# Side-chain swaps in a minibinder for a KTSC domain-containing protein

The target is a KTSC domain-containing protein from the Rhizobium/Agrobacterium group.

Target sequence: MPDYLQCREAGEAGWELMRIHLRSKLIDSIEYDEMSFRMTVFMSNGQVREFCEVPVVVIADLCDASSPGNYYMRAIRNRYPAP

Starting binder sequence: QSYEEALEDLAKEIAFLKAKLEEIDAGDREDIKIKVAEQLEGAAILVEEAKNGEEPDYEAMMHIIYELKDIAEIMQELAQ

This is the structural model for those sequences.
Amino acid sequence: MPDYLQCREAGEAGWELMRIHLRSKLIDSIEYDEMSFRMTVFMSNGQVREFCEVPVVVIADLCDASSPGNYYMRAIRNRYPAP
Amino acid sequence: QSYEEALEDLAKEIAFLKAKLEEIDAGDREDIKIKVAEQLEGAAILVEEAKNGEEPDYEAMMHIIYELKDIAEIMQELAQ
């Protein structure tokens, strides 16, 4: 599957991971590995959560959501397995 | 205040904000008004899901509280 998260600065390790910051008080940022379909969510309270089997379309929908926090709570938190 | 009472209070606040949003003339900022309406609807759904859950969902409740504070600020700006 193509790695569409390639917007990283030169010199960073691995182009399959990119940190995406969200407009949300719940979520600071995410990282997505499209080779493994793993999403890591960096919560604003400092917690780190991992989700498996996450399709790339979910990443796109999260980034485009009117409220990323609402989308996360409804569509991600209780839907995808943890490692 | 009990968890159930807090959820009912959030549901009432959401209904109040929806009503106030309809009163706002957004002018050329109608796209922002539409986005706020979507945020309010998403919050309402989260309240209902929390009411139907097996256990108290304090993470959802806190998220909704902060979301509604943000929405109220945006609505104040729209009303100017």
């Amino acid at each position: 599957m193509p790695d569409y998260l390639q917007c990283r600065e030169a010199g960073e390790a691995g182009w399959e991971l990119m940190r995406i910051h969200l407009r949300s008080k719940l979520i600071d940022s995410i990282e997505y590995d499209e080779m493994s379909f793993r999403m890591t969510v960096f919560m604003s309270n400092g917690q780190v959560r991992e989700f498996c089997e996450v399709p790339v379309v979910v990443i796109a929908d999260l980034c485009d959501a009117s409220s990323p926090g609402n989308y996360y709570m409804r569509a991600i938190r209780n839907r995808y397995p943890a490692p | 205040q009990s968890y159930e009472e807090a959820l009912e209070d959030l549901a009432k606040e959401i209904a109040f904000l929806k009503a106030k949003l309809e009163e706002i003339d957004a002018g050329d900022r109608e796209d922002i008004k539409i986005k706020v309406a979507e945020q309010l609807e998403g919050a309402a759904i989260l309240v209902e899901e929390a009411k139907n859950g097996e256990e108290p969902d304090y993470e959802a409740m806190m998220h909704i509280i902060y979301e509604l504070k943000d929405i109220a600020e945006i609505m104040q700006e729209l009303a100017q």

All structures and binding outcomes here are computed predictions, not measurements.

## Design 1: p.Lys35Val + p.Ile45Glu

Both swaps sit in the binder's second helix, where Lys35 grazes target Ser66 and Ile45 rests against target Arg74. Following the pair, the binder is predicted to bind far more weakly.

No reliable binding pose emerges, so there are no new contacts to inspect, and neither swap can be blamed alone. The starting sequence remains the working design.

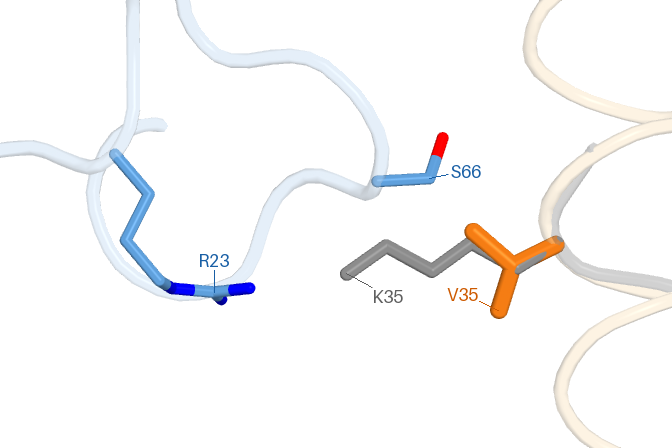
The p.Lys35Val swap on the earlier pose, with the old side chain gray, the new one orange, and target Arg23 and Ser66 blue. In every panel, a dashed line is a polar contact in that particular model; the description keeps to bonds found in a majority of the models.

## Design 2: p.Ala60Ile

Ala60, in the binder's third helix, just reaches target Met73 and Arg77. With isoleucine here, predicted binding moves upward.

Ile60 packs against Met73 on the target's helix, and the larger hydrophobic side chain probably covers that methionine better. Although binder Gln39 loses its hydrogen bond to the backbone of target Ser66, this becomes the working design.

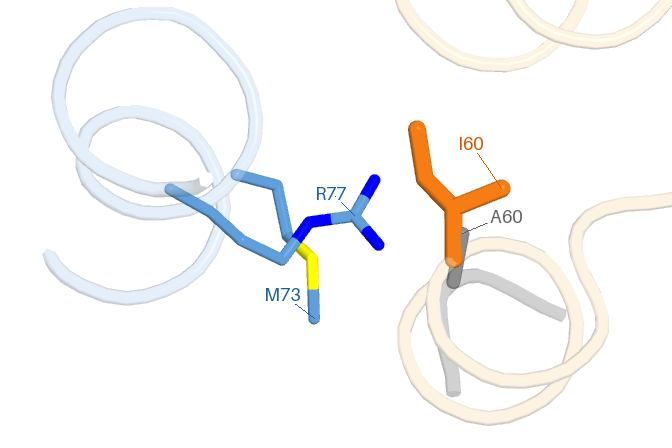
The p.Ala60Ile swap beside target Met73 and Arg77.

## Design 3: p.Gln39His + p.Glu67Lys

Binder Gln39, in helix 2, lies against target Ser66 and makes a backbone hydrogen bond to target Asn70. Binder Glu67, in helix 3, hydrogen-bonds to target Ser67 and Asn70. The predicted verdict is a large setback.

The binder cannot be placed with confidence. Replacing a hydrogen-bond acceptor with lysine is a plausible cause, though the histidine may contribute. Both swaps are dropped.

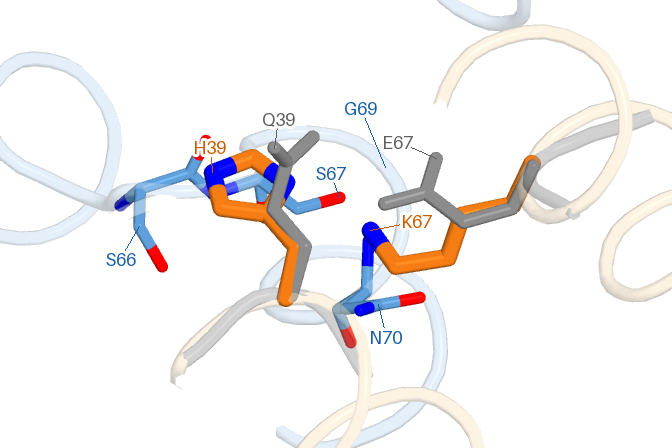
The p.Gln39His + p.Glu67Lys swaps on the earlier pose, near target Ser66, Ser67 and Asn70.

## Design 4: p.Tyr66Ser

Tyr66, in the binder's third helix, has no lasting contact with the target. After the swap to serine, modelled binding is weaker.

The serine brushes target Lys25, and binder Gln39 regains its hydrogen bond to the backbone of target Ser66. These contacts do not explain the decline. The working design keeps its tyrosine.

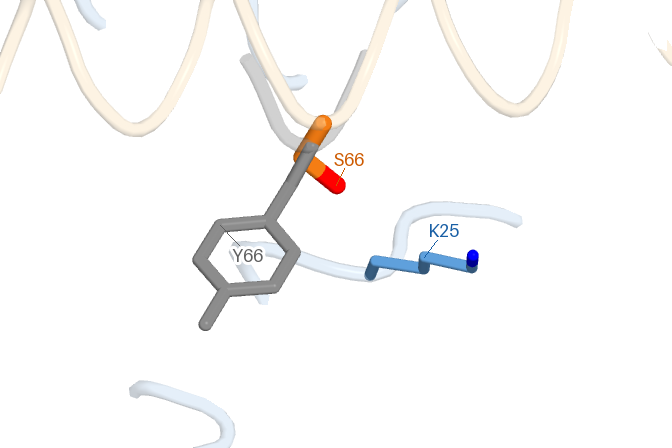
The p.Tyr66Ser swap beside target Lys25.

## Design 5: p.Gly42Leu + p.Glu49Gln

In the working design's second helix, Gly42 lightly touches target Asn70, and Glu49 skims target Arg74. With both replaced, predicted binding heads sharply downward.

There is no dependable pose. Leucine may crowd a spot where glycine lets the helices approach closely, while glutamine removes a negative charge near an arginine. The effects cannot be separated, and neither swap stays.

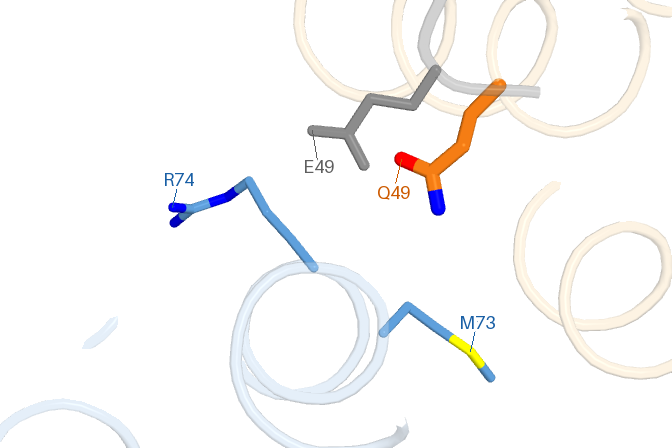
The p.Glu49Gln swap with target Met73 and Arg74.

## Design 6: p.Glu67His

Binder Glu67 hydrogen-bonds to target Ser67 and Asn70 and also leans on that asparagine. For histidine here, the computed result is a major setback.

No convincing complex is found. A rigid ring probably cannot reproduce the way glutamate's carboxylate accepts bonds from two neighbours. Glu67 stays.

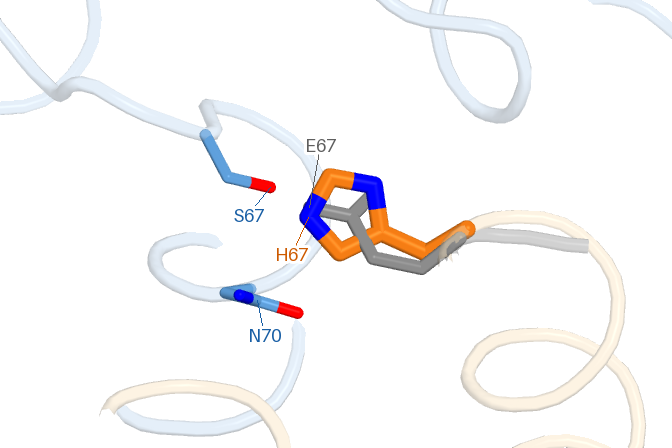
The p.Glu67His swap on the earlier pose, with target Ser67 and Asn70.

## Design 7: p.Gln39Arg + p.Glu73Asp

Binder Gln39 contacts target Ser66 and Asn70, while binder Glu73, in helix 3, only grazes target Lys25. Following these swaps, the binder is expected to bind far more strongly.

Arg39 keeps the backbone hydrogen bond to target Asn70 and lies across both Ser66 and Ser67 in the target's loop. Binder Glu38 gains a hydrogen bond to target Ser66, and Asp73 makes no steady contact. Broader coverage of the loop is the likeliest explanation, though neither swap is tested alone. Both enter the working design.

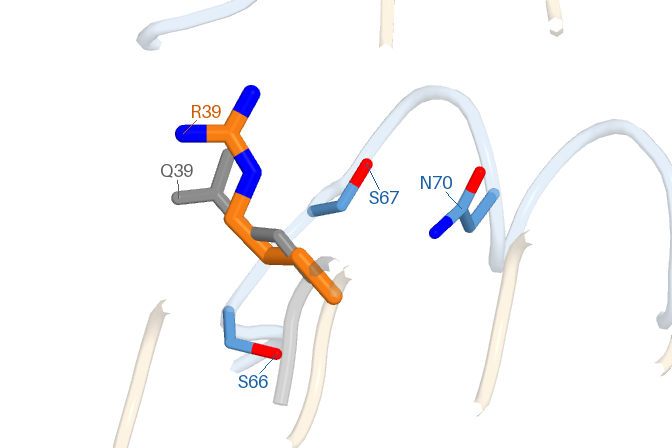
The p.Gln39Arg swap with target Ser66, Ser67 and Asn70.

## Design 8: p.Ile45Glu + p.Ile60Ala

These two binder isoleucines rest on the target's helix, Ile45 against Arg74 and Ile60 against Met73. The prediction for replacing both is a large setback.

The binder has no trustworthy placement. Alanine presumably gives up the packing gained in design 2, but the starting binder docks with Ala60, so Glu45 may add to the damage. Neither swap is kept.

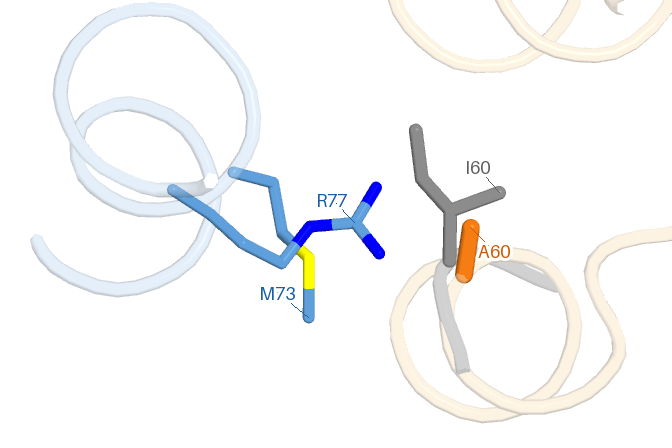
The p.Ile60Ala swap on the earlier pose, near target Met73 and Arg77.

## Design 9: p.Arg39Gln + p.Glu59Trp

Binder Arg39 covers target Ser66 and Ser67. Binder Glu59, in helix 3, forms salt bridges with target Arg49 and Arg77 and touches target Met73. After both swaps, computed binding is far weaker.

No pose is reliable. Earlier designs dock with Gln39, so suspicion falls mainly on the bulky, uncharged tryptophan, which cannot make either salt bridge. Its effect is not isolated, however. The working design is unchanged.

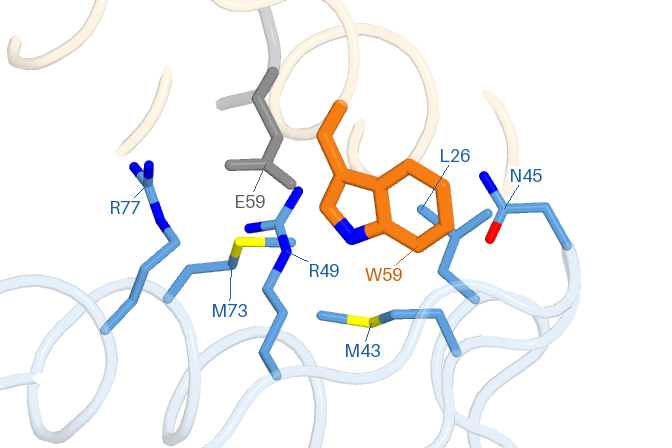
The p.Glu59Trp swap among target residues including Arg49, Met73 and Arg77.

## Design 10: p.Ala11Gly

Ala11 lies in the binder's first helix and has no steady target contact. With glycine, predicted binding shows little movement either way.

Gly11 makes no steady contact either. Glycine tends to loosen helices, but any such cost seems small here, away from the interface. Ala11 is retained.

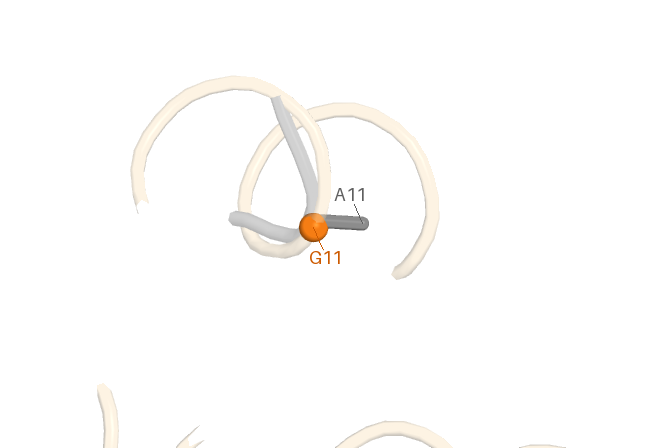
The p.Ala11Gly swap, with no target residue near enough to draw.

## Design 11: p.Glu49Met

Binder Glu49 makes only glancing contact with target Arg74. In the prediction, methionine is a major setback.

The binder adopts a different pose, with Met49 against target Ser44. Glutamate's charge may help orient the binder on this arginine-rich face even without close contact, or methionine may favor another patch. The swap is discarded.

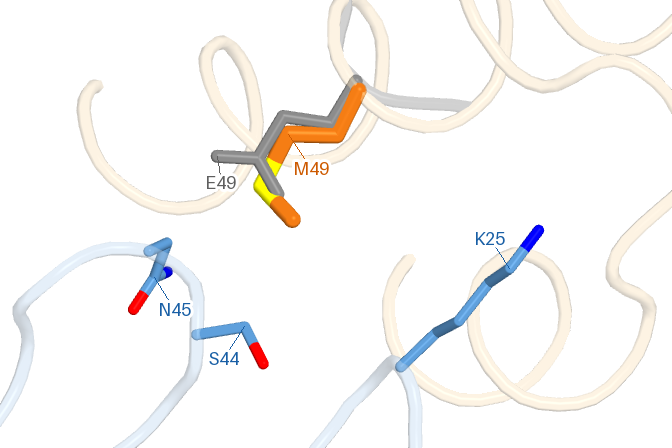
The p.Glu49Met swap, with the old binder overlaid on the new pose near target Lys25, Ser44 and Asn45.

## Design 12: p.Glu67Tyr

Binder Glu67 still holds its hydrogen bonds to target Ser67 and Asn70. Following the change to tyrosine, the binder is predicted to bind much more weakly.

As with histidine, no credible pose appears. Tyrosine can hydrogen-bond, but its size and geometry probably suit this site poorly. The working design keeps glutamate.

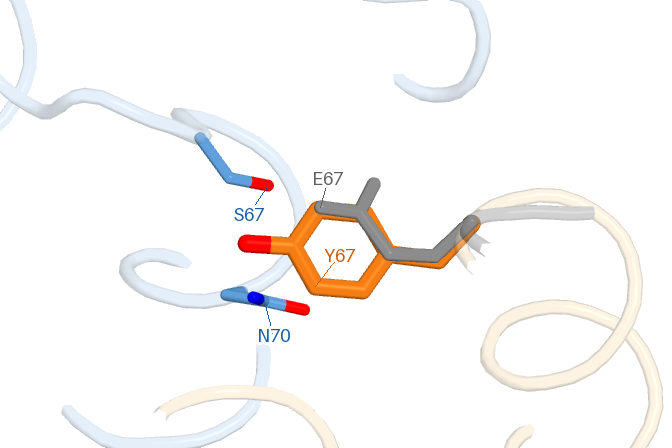
The p.Glu67Tyr swap on the earlier pose, with target Ser67 and Asn70.

## Design 13: p.His63Asp

His63, in the binder's third helix, nestles against target Gly69 and Met73 and hydrogen-bonds to both the backbone and side chain of target Asn70. With aspartate, modelled binding falls steeply.

The complex is too uncertain to read. Aspartate is probably too small to supply the ring's combination of packing and hydrogen bonding, even with positive target residues nearby. His63 stays.

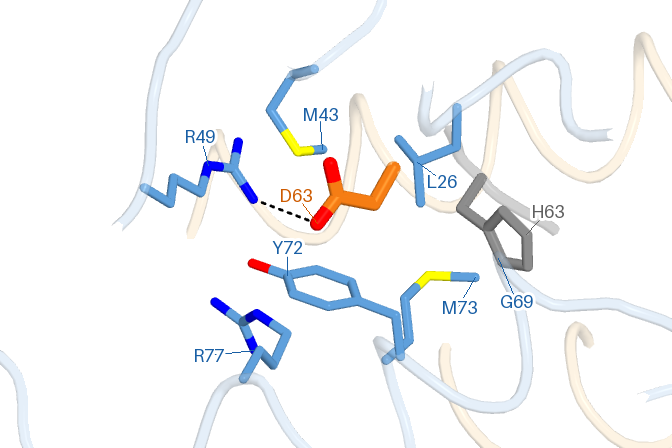
The p.His63Asp swap among target residues including Gly69, Tyr72 and Met73.

## Design 14: p.Ile60Tyr

Binder Ile60 sits against target Met73. The computed verdict on tyrosine is a large setback.

No well-defined pose results. Since isoleucine outperforms both alanine and tyrosine, this site seems to reward moderate hydrophobic bulk while lacking room for a long aromatic side chain. Ile60 is kept.

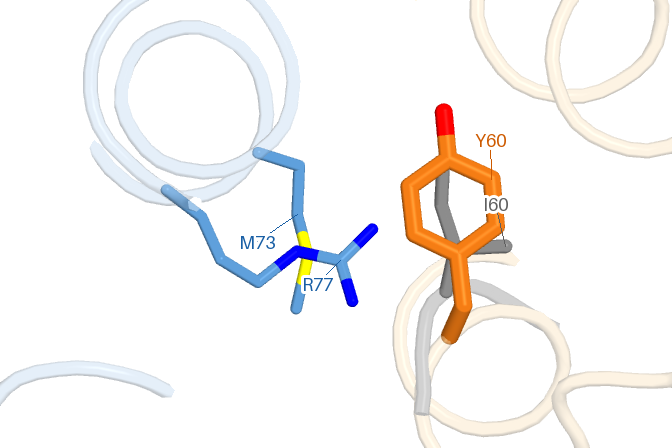
The p.Ile60Tyr swap on the earlier pose, beside target Met73 and Arg77.

## Design 15: p.Ile45Asp

Binder Ile45 leans on target Arg74. After the swap to aspartate, the binder is expected to bind about as strongly as before.

Asp45 has no lasting target contact, so isoleucine's packing looks dispensable. That cautions against blaming designs 1 and 8 simply on a negative charge here: their partner swaps, or glutamate's extra length, may matter. The working design retains Ile45.

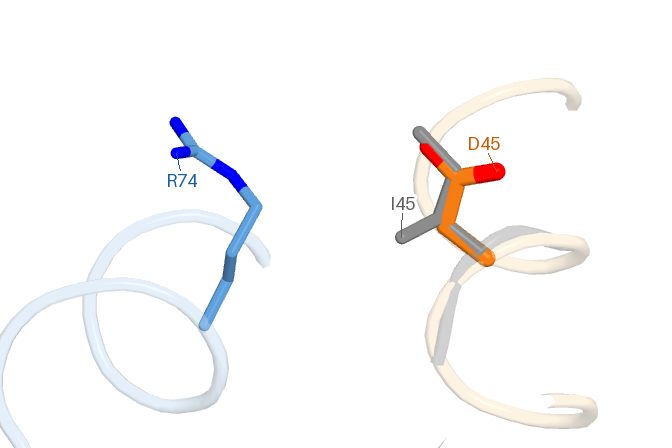
The p.Ile45Asp swap beside target Arg74.

## Design 16: p.Tyr66Ser

Binder Tyr66 still makes no steady target contact, and the swap from design 4 now meets a binder carrying Arg39 and Asp73. The predicted result is an improvement.

Again the serine only brushes target Lys25, which does not explain the gain. The opposite outcomes suggest that a swap's value can depend on the rest of the sequence. This one is carried forward.

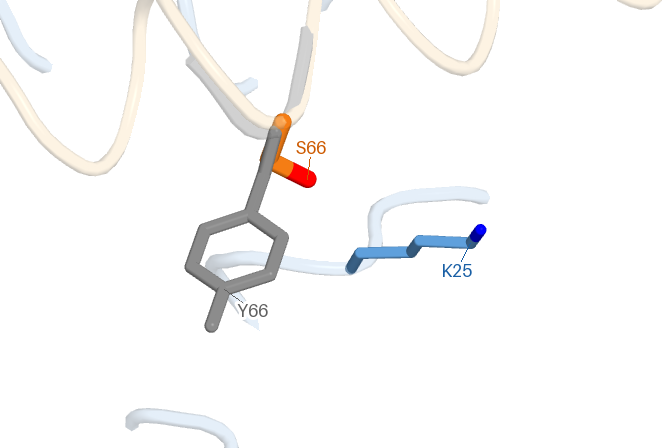
The p.Tyr66Ser swap with target Lys25.

## What this target wants from a binder

The best design overall is design 16, carrying p.Gln39Arg + p.Ala60Ile + p.Tyr66Ser + p.Glu73Asp. It is predicted to bind far better than the start, with a confidently modelled interface.

Final sequence: QSYEEALEDLAKEIAFLKAKLEEIDAGDREDIKIKVAERLEGAAILVEEAKNGEEPDYEIMMHIISELKDIADIMQELAQ

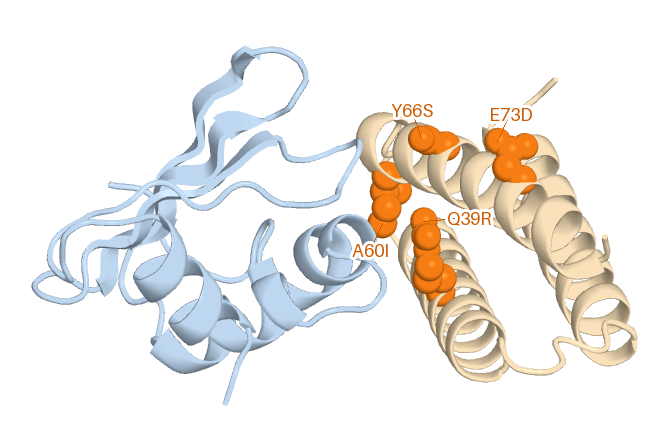
The whole final complex, with the target pale blue, the binder pale orange, and side chains that differ from the start as orange spheres.

The predictions favor a close fit to the target helix bearing Asn70 and Met73. On the binder, that means histidine at 63 for packing and hydrogen bonds, glutamate at 67 to link target Ser67 and Asn70, and a medium-sized hydrophobic side chain such as isoleucine at 60. Binder Leu46, never varied, also rests on this helix.

Around that center, they favor acidic side chains facing the target's positive charges. In the final model, binder Glu59 pairs with target Arg49 and Arg77, binder Glu49 with target Arg79, and the untested binder Asp57 and Asp70 with target Arg77 and Lys25, respectively. The target's Ser66–Ser67 loop appears to suit long polar side chains, supplied by binder Arg39 and Glu38.

The predictions disfavor histidine or tyrosine at binder position 67, tyrosine at 60, aspartate at 63 and methionine at 49. Lysine at 67 and bulky residues at 42 and 59 are also suspect, though seen only in paired swaps. Positions 11 and 45 each tolerate the single swap tried, while serine at 66 is favored only in the binder carrying Arg39 and Asp73.